# Side-chain replacements in a nanobody against a SinR family protein

The nanobody covers a mixed surface on its target, a bacterial SinR family protein: helices bearing charged and aromatic side chains, a tryptophan-rich strand, and loops containing aspartates.

Target sequence: MATYLITYDLNRPGQNYNDLFEAIKKIGIWWHCLDSTWIVKSNLTAAQVRDSLTPAIDNNDSLLVVVLSGVGAWTGLDDDCSSWLKNNL

Starting nanobody: QVQLQESGGGLVQPGGSLRLSCAASGFRFRSSEMSWVRQAPGEGREWVSSIYISHGFTYYADSVKGRFTIARDNVKNTLYLLMDSLKSDDTAVYYCAKEPPSGTATSALAYWGQGTQVTVSS

The two are predicted to dock like this:
Amino acid sequence: MATYLITYDLNRPGQNYNDLFEAIKKIGIWWHCLDSTWIVKSNLTAAQVRDSLTPAIDNNDSLLVVVLSGVGAWTGLDDDCSSWLKNNL
Amino acid sequence: QVQLQESGGGLVQPGGSLRLSCAASGFRFRSSEMSWVRQAPGEGREWVSSIYISHGFTYYADSVKGRFTIARDNVKNTLYLLMDSLKSDDTAVYYCAKEPPSGTATSALAYWGQGTQVTVSS
Repeated sequence: MATYLITYDLNRPGQNYNDLFEAIKKIGIWWHCLDSTWIVKSNLTAAQVRDSLTPAIDNNDSLLVVVLSGVGAWTGLDDDCSSWLKNNL
Repeated sequence: QVQLQESGGGLVQPGGSLRLSCAASGFRFRSSEMSWVRQAPGEGREWVSSIYISHGFTYYADSVKGRFTIARDNVKNTLYLLMDSLKSDDTAVYYCAKEPPSGTATSALAYWGQGTQVTVSS
């Protein structure tokens, strides 16, 4: 099981991105405490994660999926968000 | 502690308008997904609308699309539901809900307010 960061630029205001957000949540264990950035834990490869999300975005959107090493630092997050990172990153 | 307090409900005639408010505290409002959910007497809860507060992306149930607008005020930490063209079918208790910041594919526990009554009658 790998830990991925998913980040995006969504470039069409007013479009229904609910399909994207629901698709991210279906990947596995998920964390969303930043505007355009999620962390997920999954047995999929990074390419498989990207491909599962591609149907929910259009040609003007950008998406990046990268594996995380488990080392991080953060500030400005509330207790629920921080505790998740401490336990799951 | 997450606290959500709804207000703005009342009695309104068909075709009328209301604005519901939800005052939020005890969490980082700006990074939250928030929702309105309603419950008519004797029925289960029905999702109405959601917003990702940070980037402002909104989505709506088909039954309210084009009539209701979800909005937020990041300065006041307040969620709104602007309801236009109200119908008798919109009569319900309306709840503000905060989605959790993390979860699994199969479960997530939302936080709920106490609700505000909206009654649409001629």

Numbering is sequential along each chain and follows no antibody scheme. Initially, CDR1 reaches target K25 and G76, CDR2 lies against target F21, H32 and D35, and CDR3 pairs with the backbone of target W30 and H32. All structures and binding effects here are computed predictions, not experimental findings. Each variant is built on and compared with the current lead, the best design so far.

## Y to T at position 52

With Y to T at position 52, predicted binding stays about where it was. In CDR2, tyrosine rests against target F21 and H32, whereas the smaller threonine reaches only F21. Binder E33 loses its salt bridge to target K25, but binder I53 gains contact with target H32 and C33, which may compensate. The lead keeps tyrosine.

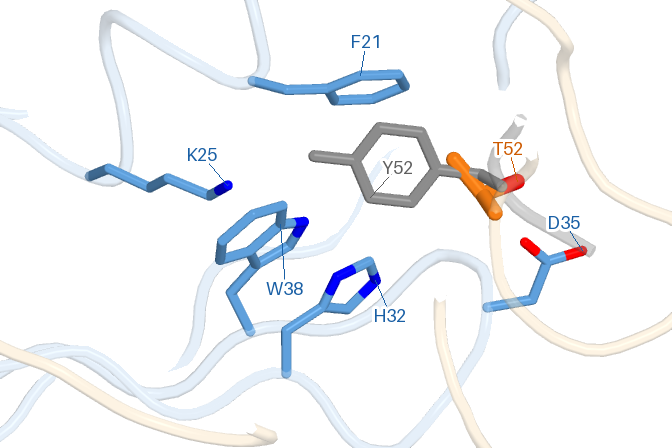
Y to T at position 52, with the old side chain gray, the new one orange, and target F21, K25, H32, D35 and W38 blue. Only one of the repeated predictions is pictured each time, with dashes for its possible hydrogen bonds; some don't hold up in repeat predictions, and the text doesn't count them.

## T to S at position 104 and A to R at position 105

For T to S at position 104 with A to R at position 105, the prediction is essentially unchanged binding. In CDR3, position 104 trades a backbone hydrogen bond to target W30 for packing against target I29. Arginine retains alanine's contact with target K26 and adds a hydrogen bond to its backbone. The changes may offset each other, and neither is kept.

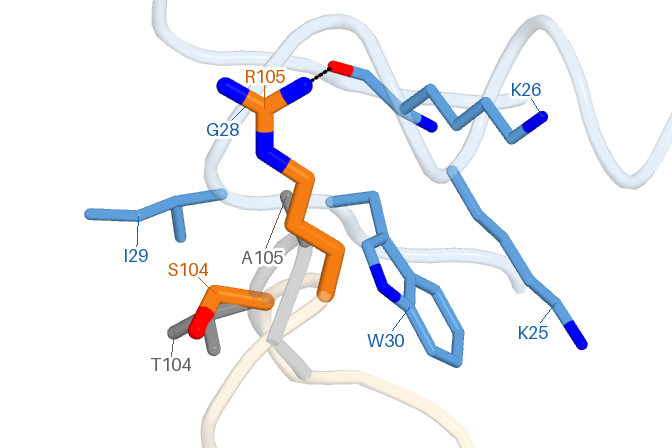
T to S at position 104 and A to R at position 105, beside target K26, I29 and W30.

## G to V at position 103

G to V at position 103 is a predicted loss for binding. This CDR3 glycine makes a backbone-to-backbone hydrogen bond with target W30, an approach that may leave little room for a side chain. The variant cannot be placed reliably, so crowding remains an inference.

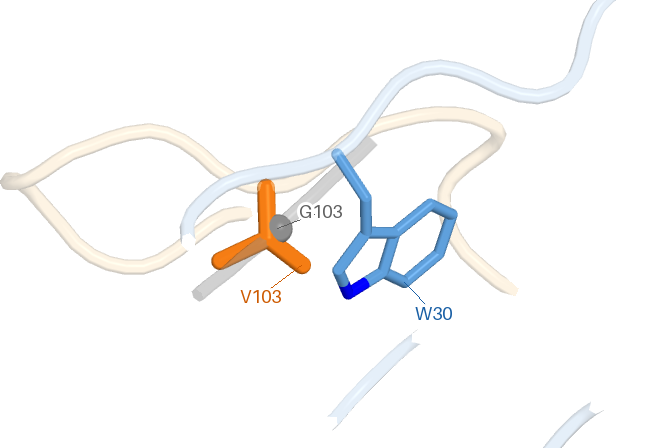
G to V at position 103, beside target W30.

## R to N at position 28 and Y to Q at position 59

R to N at position 28 with Y to Q at position 59 is expected to leave binding about as tight. Binder position 28 loses its hydrogen bond to the target G76 backbone, and position 59 its bond to target N18. New interactions, including a salt bridge from binder R30 to target D35, may make up the difference. Neither replacement is retained.

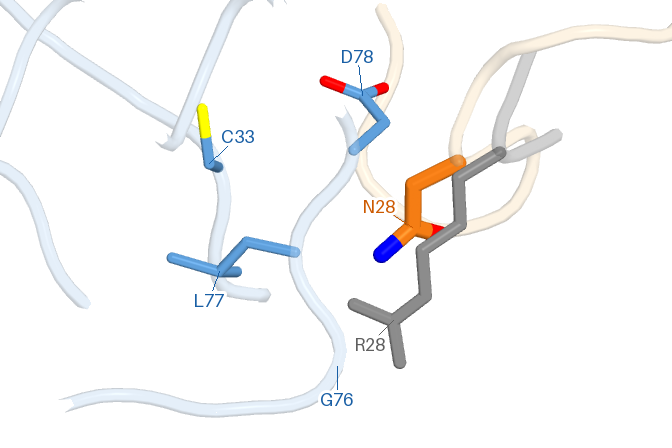
R to N at position 28, near target C33, G76, L77 and D78.

## E to A at position 33 and Y to E at position 52

The variant combining E to A at position 33 and Y to E at position 52 should, by prediction, bind less tightly than the current lead. Alanine gives up the salt bridge to target K25, while the new glutamate keeps target F21 but loses target H32. This pair alone cannot show which replacement is responsible.

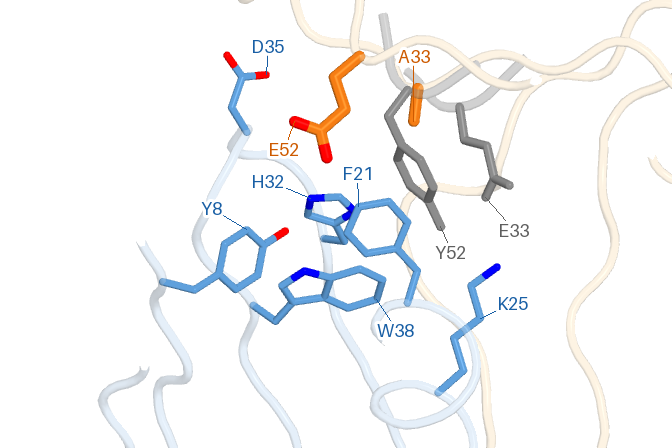
E to A at position 33 and Y to E at position 52, near target F21, K25 and H32.

## G to I at position 103

With G to I at position 103, predicted binding gets far worse. No dependable structure shows what becomes of glycine's backbone bond to target W30. Isoleucine, like valine, branches next to the main chain and plausibly obstructs that pairing.

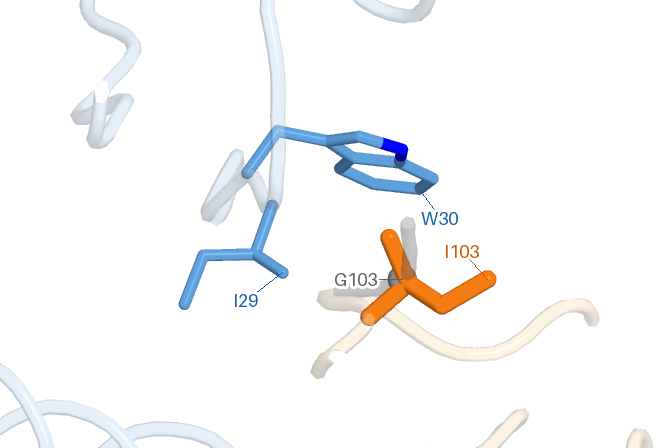
G to I at position 103, beside target I29 and W30.

## S to P at position 31 and S to Y at position 102

For S to P at position 31 with S to Y at position 102, the prediction is improved binding. In CDR1, serine only grazes target H32 and C33, whereas proline settles against C33 and L34. In CDR3, tyrosine keeps serine's contacts with target W31 and W84 and extends to D80. Binder R30 also gains a salt bridge to target D35. Fuller packing may explain the gain, though neither replacement can be credited alone. Both enter the lead.

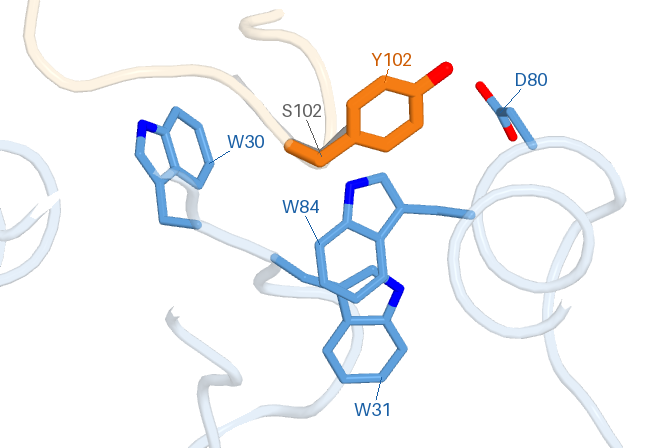
S to Y at position 102, among target W30, W31, D80 and W84.

## T to V at position 58 and Y to F at position 102

T to V at position 58 with Y to F at position 102 is roughly neutral for predicted binding. Position 58 loses its backbone hydrogen bond to target N16. Phenylalanine meets target W31, D80 and W84 just as tyrosine does, suggesting that the hydroxyl is dispensable. The lead is unchanged.

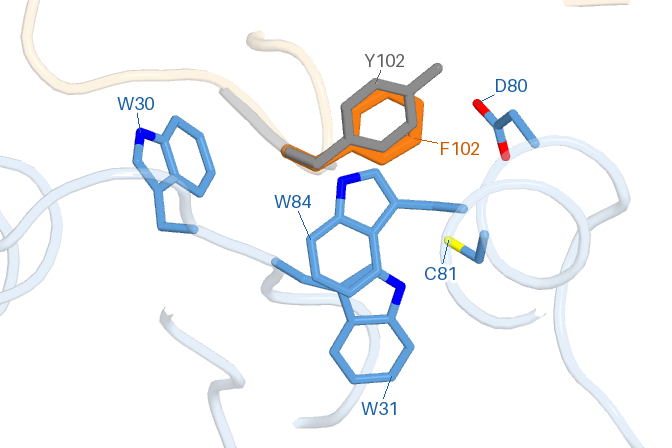
Y to F at position 102, among target W31, D80, C81 and W84.

## S to A at position 54 and P to Y at position 100

S to A at position 54 with P to Y at position 100 is expected to tighten binding. Alanine lies against target D35 as serine does, and tyrosine, like proline, only brushes target W30. Binder Y111 gains a hydrogen bond to target D80, but the replaced residues' own contacts do not explain the improvement. Both replacements are carried forward.

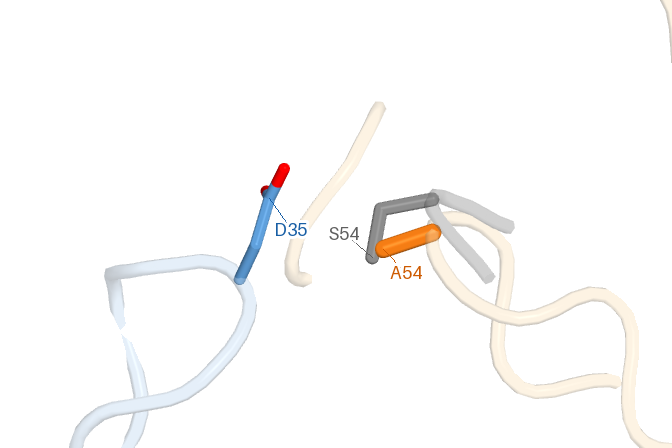
S to A at position 54, beside target D35.

## R to I at position 28

The variant with R to I at position 28 is predicted to bind less tightly than the current lead. Isoleucine stays against target L77 and D78 but cannot make arginine's hydrogen bonds to the backbone of target C33 and G76. That loss may matter, although asparagine also gives up the G76 bond, without evident cost, in the earlier paired variant.

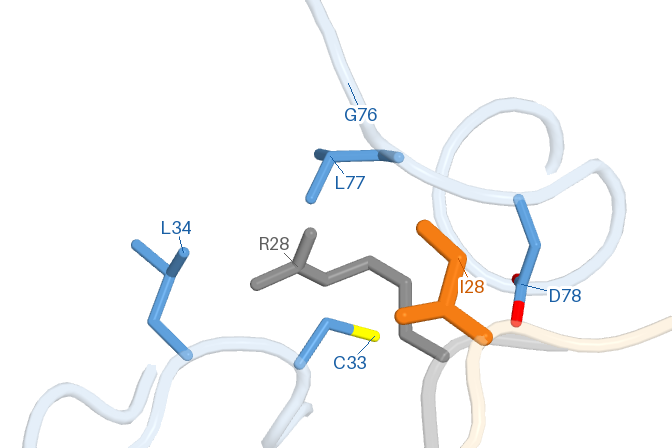
R to I at position 28, near target C33, G76, L77 and D78.

## G to H at position 103

With G to H at position 103, modelled binding gets worse. Histidine preserves the backbone bond to target W30 and adds packing against I29 and W30. However, binder T104 loses its bond to target W30, and binder E99 loses both that tryptophan and its salt bridge to target K25. The added bulk appears to disturb its neighbours.

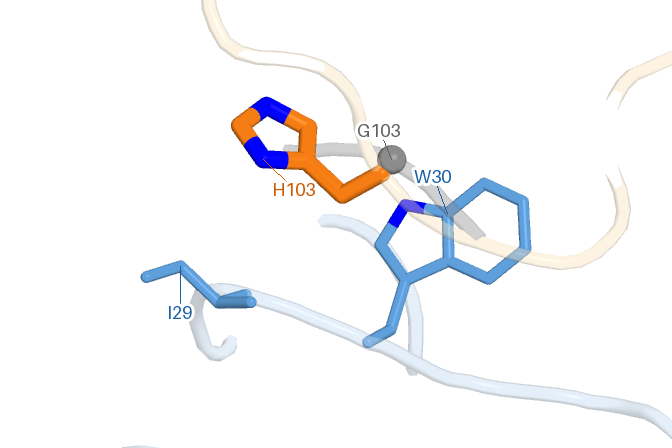
G to H at position 103, beside target I29 and W30.

## G to F at position 103

For G to F at position 103, the prediction is weakened binding. Phenylalanine also keeps the backbone bond and lies against target I29 and W30, while binder E99 and T104 lose their hold on W30 and binder A105 leaves target K26. All four larger residues fare worse than glycine, consistent with a shortage of space.

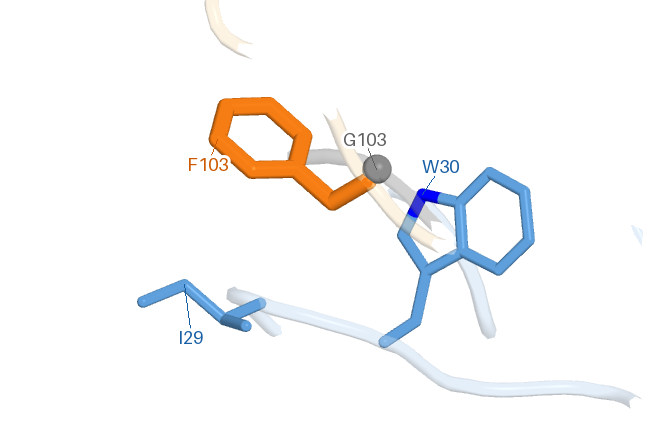
G to F at position 103, beside target I29 and W30.

## P to N at position 31

P to N at position 31 makes little difference to computed binding. Asparagine keeps proline's contact with target C33 but loses target L34, which suggests that the latter contact is not essential. Proline stays in the lead.

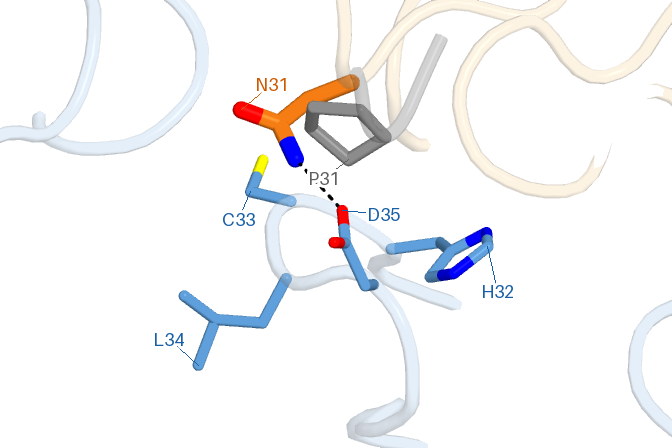
P to N at position 31, near target H32, C33, L34 and D35.

## A to R at position 108

A to R at position 108 is expected to leave the nanobody binding more tightly. This CDR3 alanine has no persistent target contact, whereas arginine is long enough to form a salt bridge with target E22 and lie along target K25. These gains apparently outweigh repulsion from the lysine's positive charge, and the variant becomes the current lead.

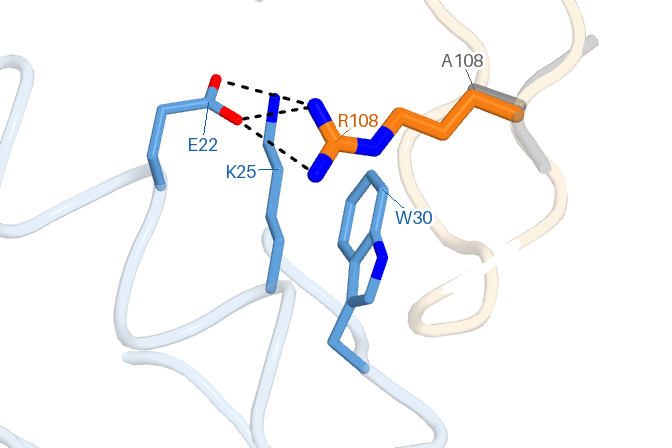
A to R at position 108, near target E22, K25 and W30.

## F to S at position 27

The variant with F to S at position 27 should, as modelled, bind less tightly than the current lead. Serine gains a hydrogen bond to target D78, which phenylalanine scarcely reaches. Yet binder R28 loses its packing against target L77, and binder R30 its salt bridge to target D35. Phenylalanine may therefore support the shape of CDR1.

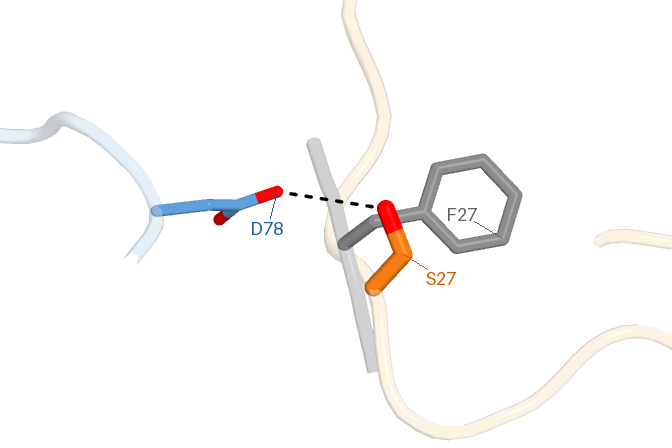
F to S at position 27, beside target D78.

## T to H at position 58

With T to H at position 58, predicted binding stays about level. Both CDR2 residues only skim target N16, consistent with a peripheral side chain. An added hydrogen bond from binder Y59 to target N18 brings no clear benefit, and threonine remains.

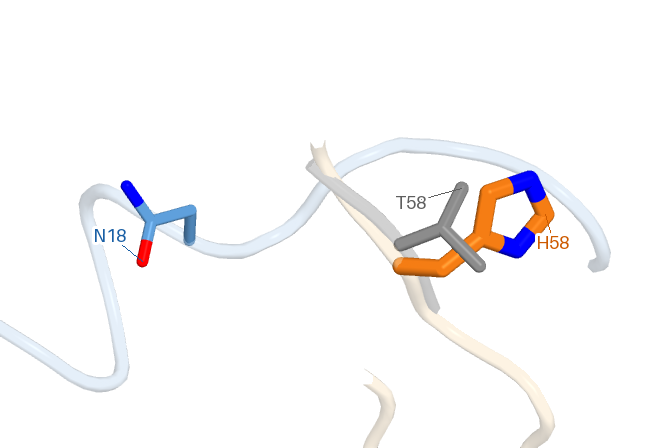
T to H at position 58, near target N18.

## F to Y at position 27

For F to Y at position 27, the prediction is weaker binding. Either ring makes only marginal contact with target D78. As with serine, binder R28 and R30 lose their respective interactions with target L77 and D35, and here binder E33 also loses its salt bridge to target K25. Even an added hydroxyl seems to unsettle CDR1.

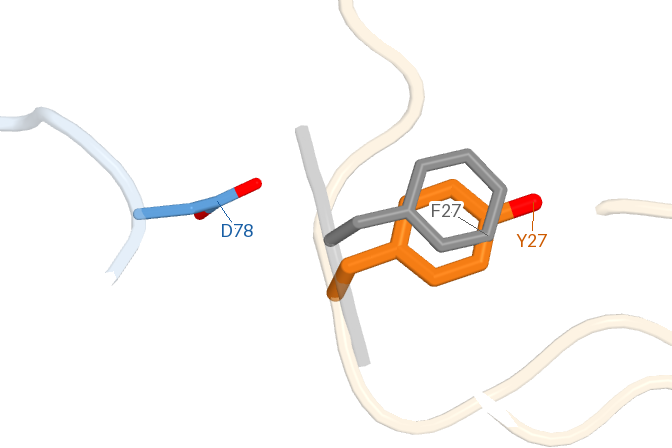
F to Y at position 27, beside target D78.

## E to L at position 33

E to L at position 33 is a predicted gain for binding, and joins the lead. Leucine gives up glutamate's salt bridge and hardly meets target K25, while binder Y59 gains a hydrogen bond to the target N16 backbone. These contacts do not readily explain the gain. Possibly, with binder E99 also available to the lysine, a second carboxylate does not repay the cost of shedding its water.

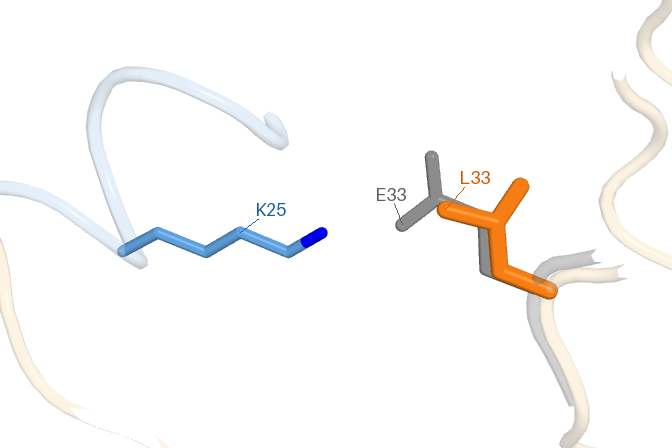
E to L at position 33, beside target K25.

## Y to E at position 52

Y to E at position 52 is expected to loosen binding. Tyrosine packs against target F21 and H32 and hydrogen-bonds to K25, but glutamate retains only F21. Binder F57 and T58 also lose contact with target N16. Since threonine is tolerated in the starting design, the cost may come from placing a charge against an aromatic patch, more than from losing the ring.

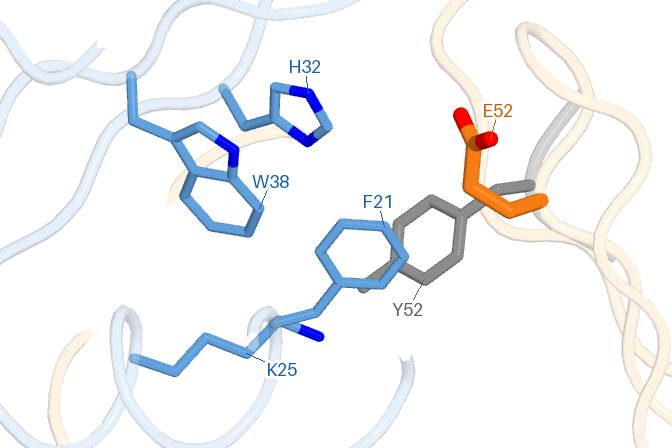
Y to E at position 52, near target F21, K25, H32 and W38.

## The final design and what the target favors

The best design carries S to P at position 31, E to L at 33, S to A at 54, P to Y at 100, S to Y at 102 and A to R at 108. It is predicted to bind far better than the starting nanobody, with a confidently modelled interface.

Final sequence: QVQLQESGGGLVQPGGSLRLSCAASGFRFRPSLMSWVRQAPGEGREWVSSIYIAHGFTYYADSVKGRFTIARDNVKNTLYLLMDSLKSDDTAVYYCAKEYPYGTATSRLAYWGQGTQVTVSS

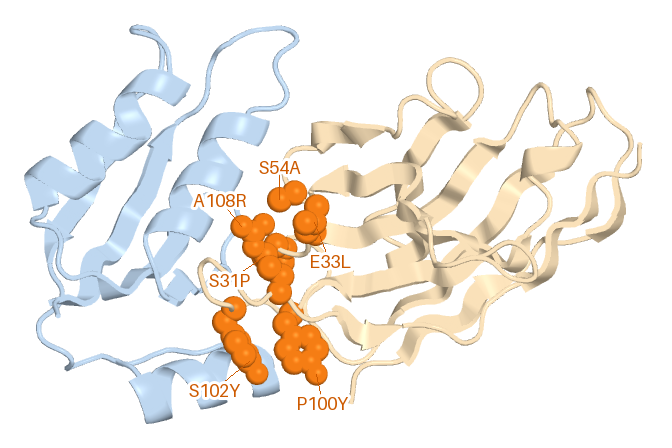
The final complex, with the target pale blue, the binder pale orange and side chains that differ from the start as orange spheres.

The predictions favor a CDR3 that lies close along the target backbone, with binder P101, G103 and A105 bonded to target H32, W30 and G28, respectively. An aromatic ring at binder position 102 suits target D80 and W84, while binder E99 and R108 complement the charges of target K25 and E22.

In CDR1, they favor phenylalanine at 27, arginine at 28 against the target G76 loop, and leucine over glutamate at 33, with binder R30 paired to target D35. In CDR2, binder Y52 and F57 cover target F21, and binder H55 and Y59 supply hydrogen bonds. Binder A54 and Y100 are supported only as a pair, and positions 31 and 58 tolerate some variation.

The predictions argue against added bulk at binder position 103, glutamate at 52, isoleucine at 28, and serine or tyrosine at 27. At positions 27 and 103 especially, they favor preserving the neighbours' contacts over adding a new one.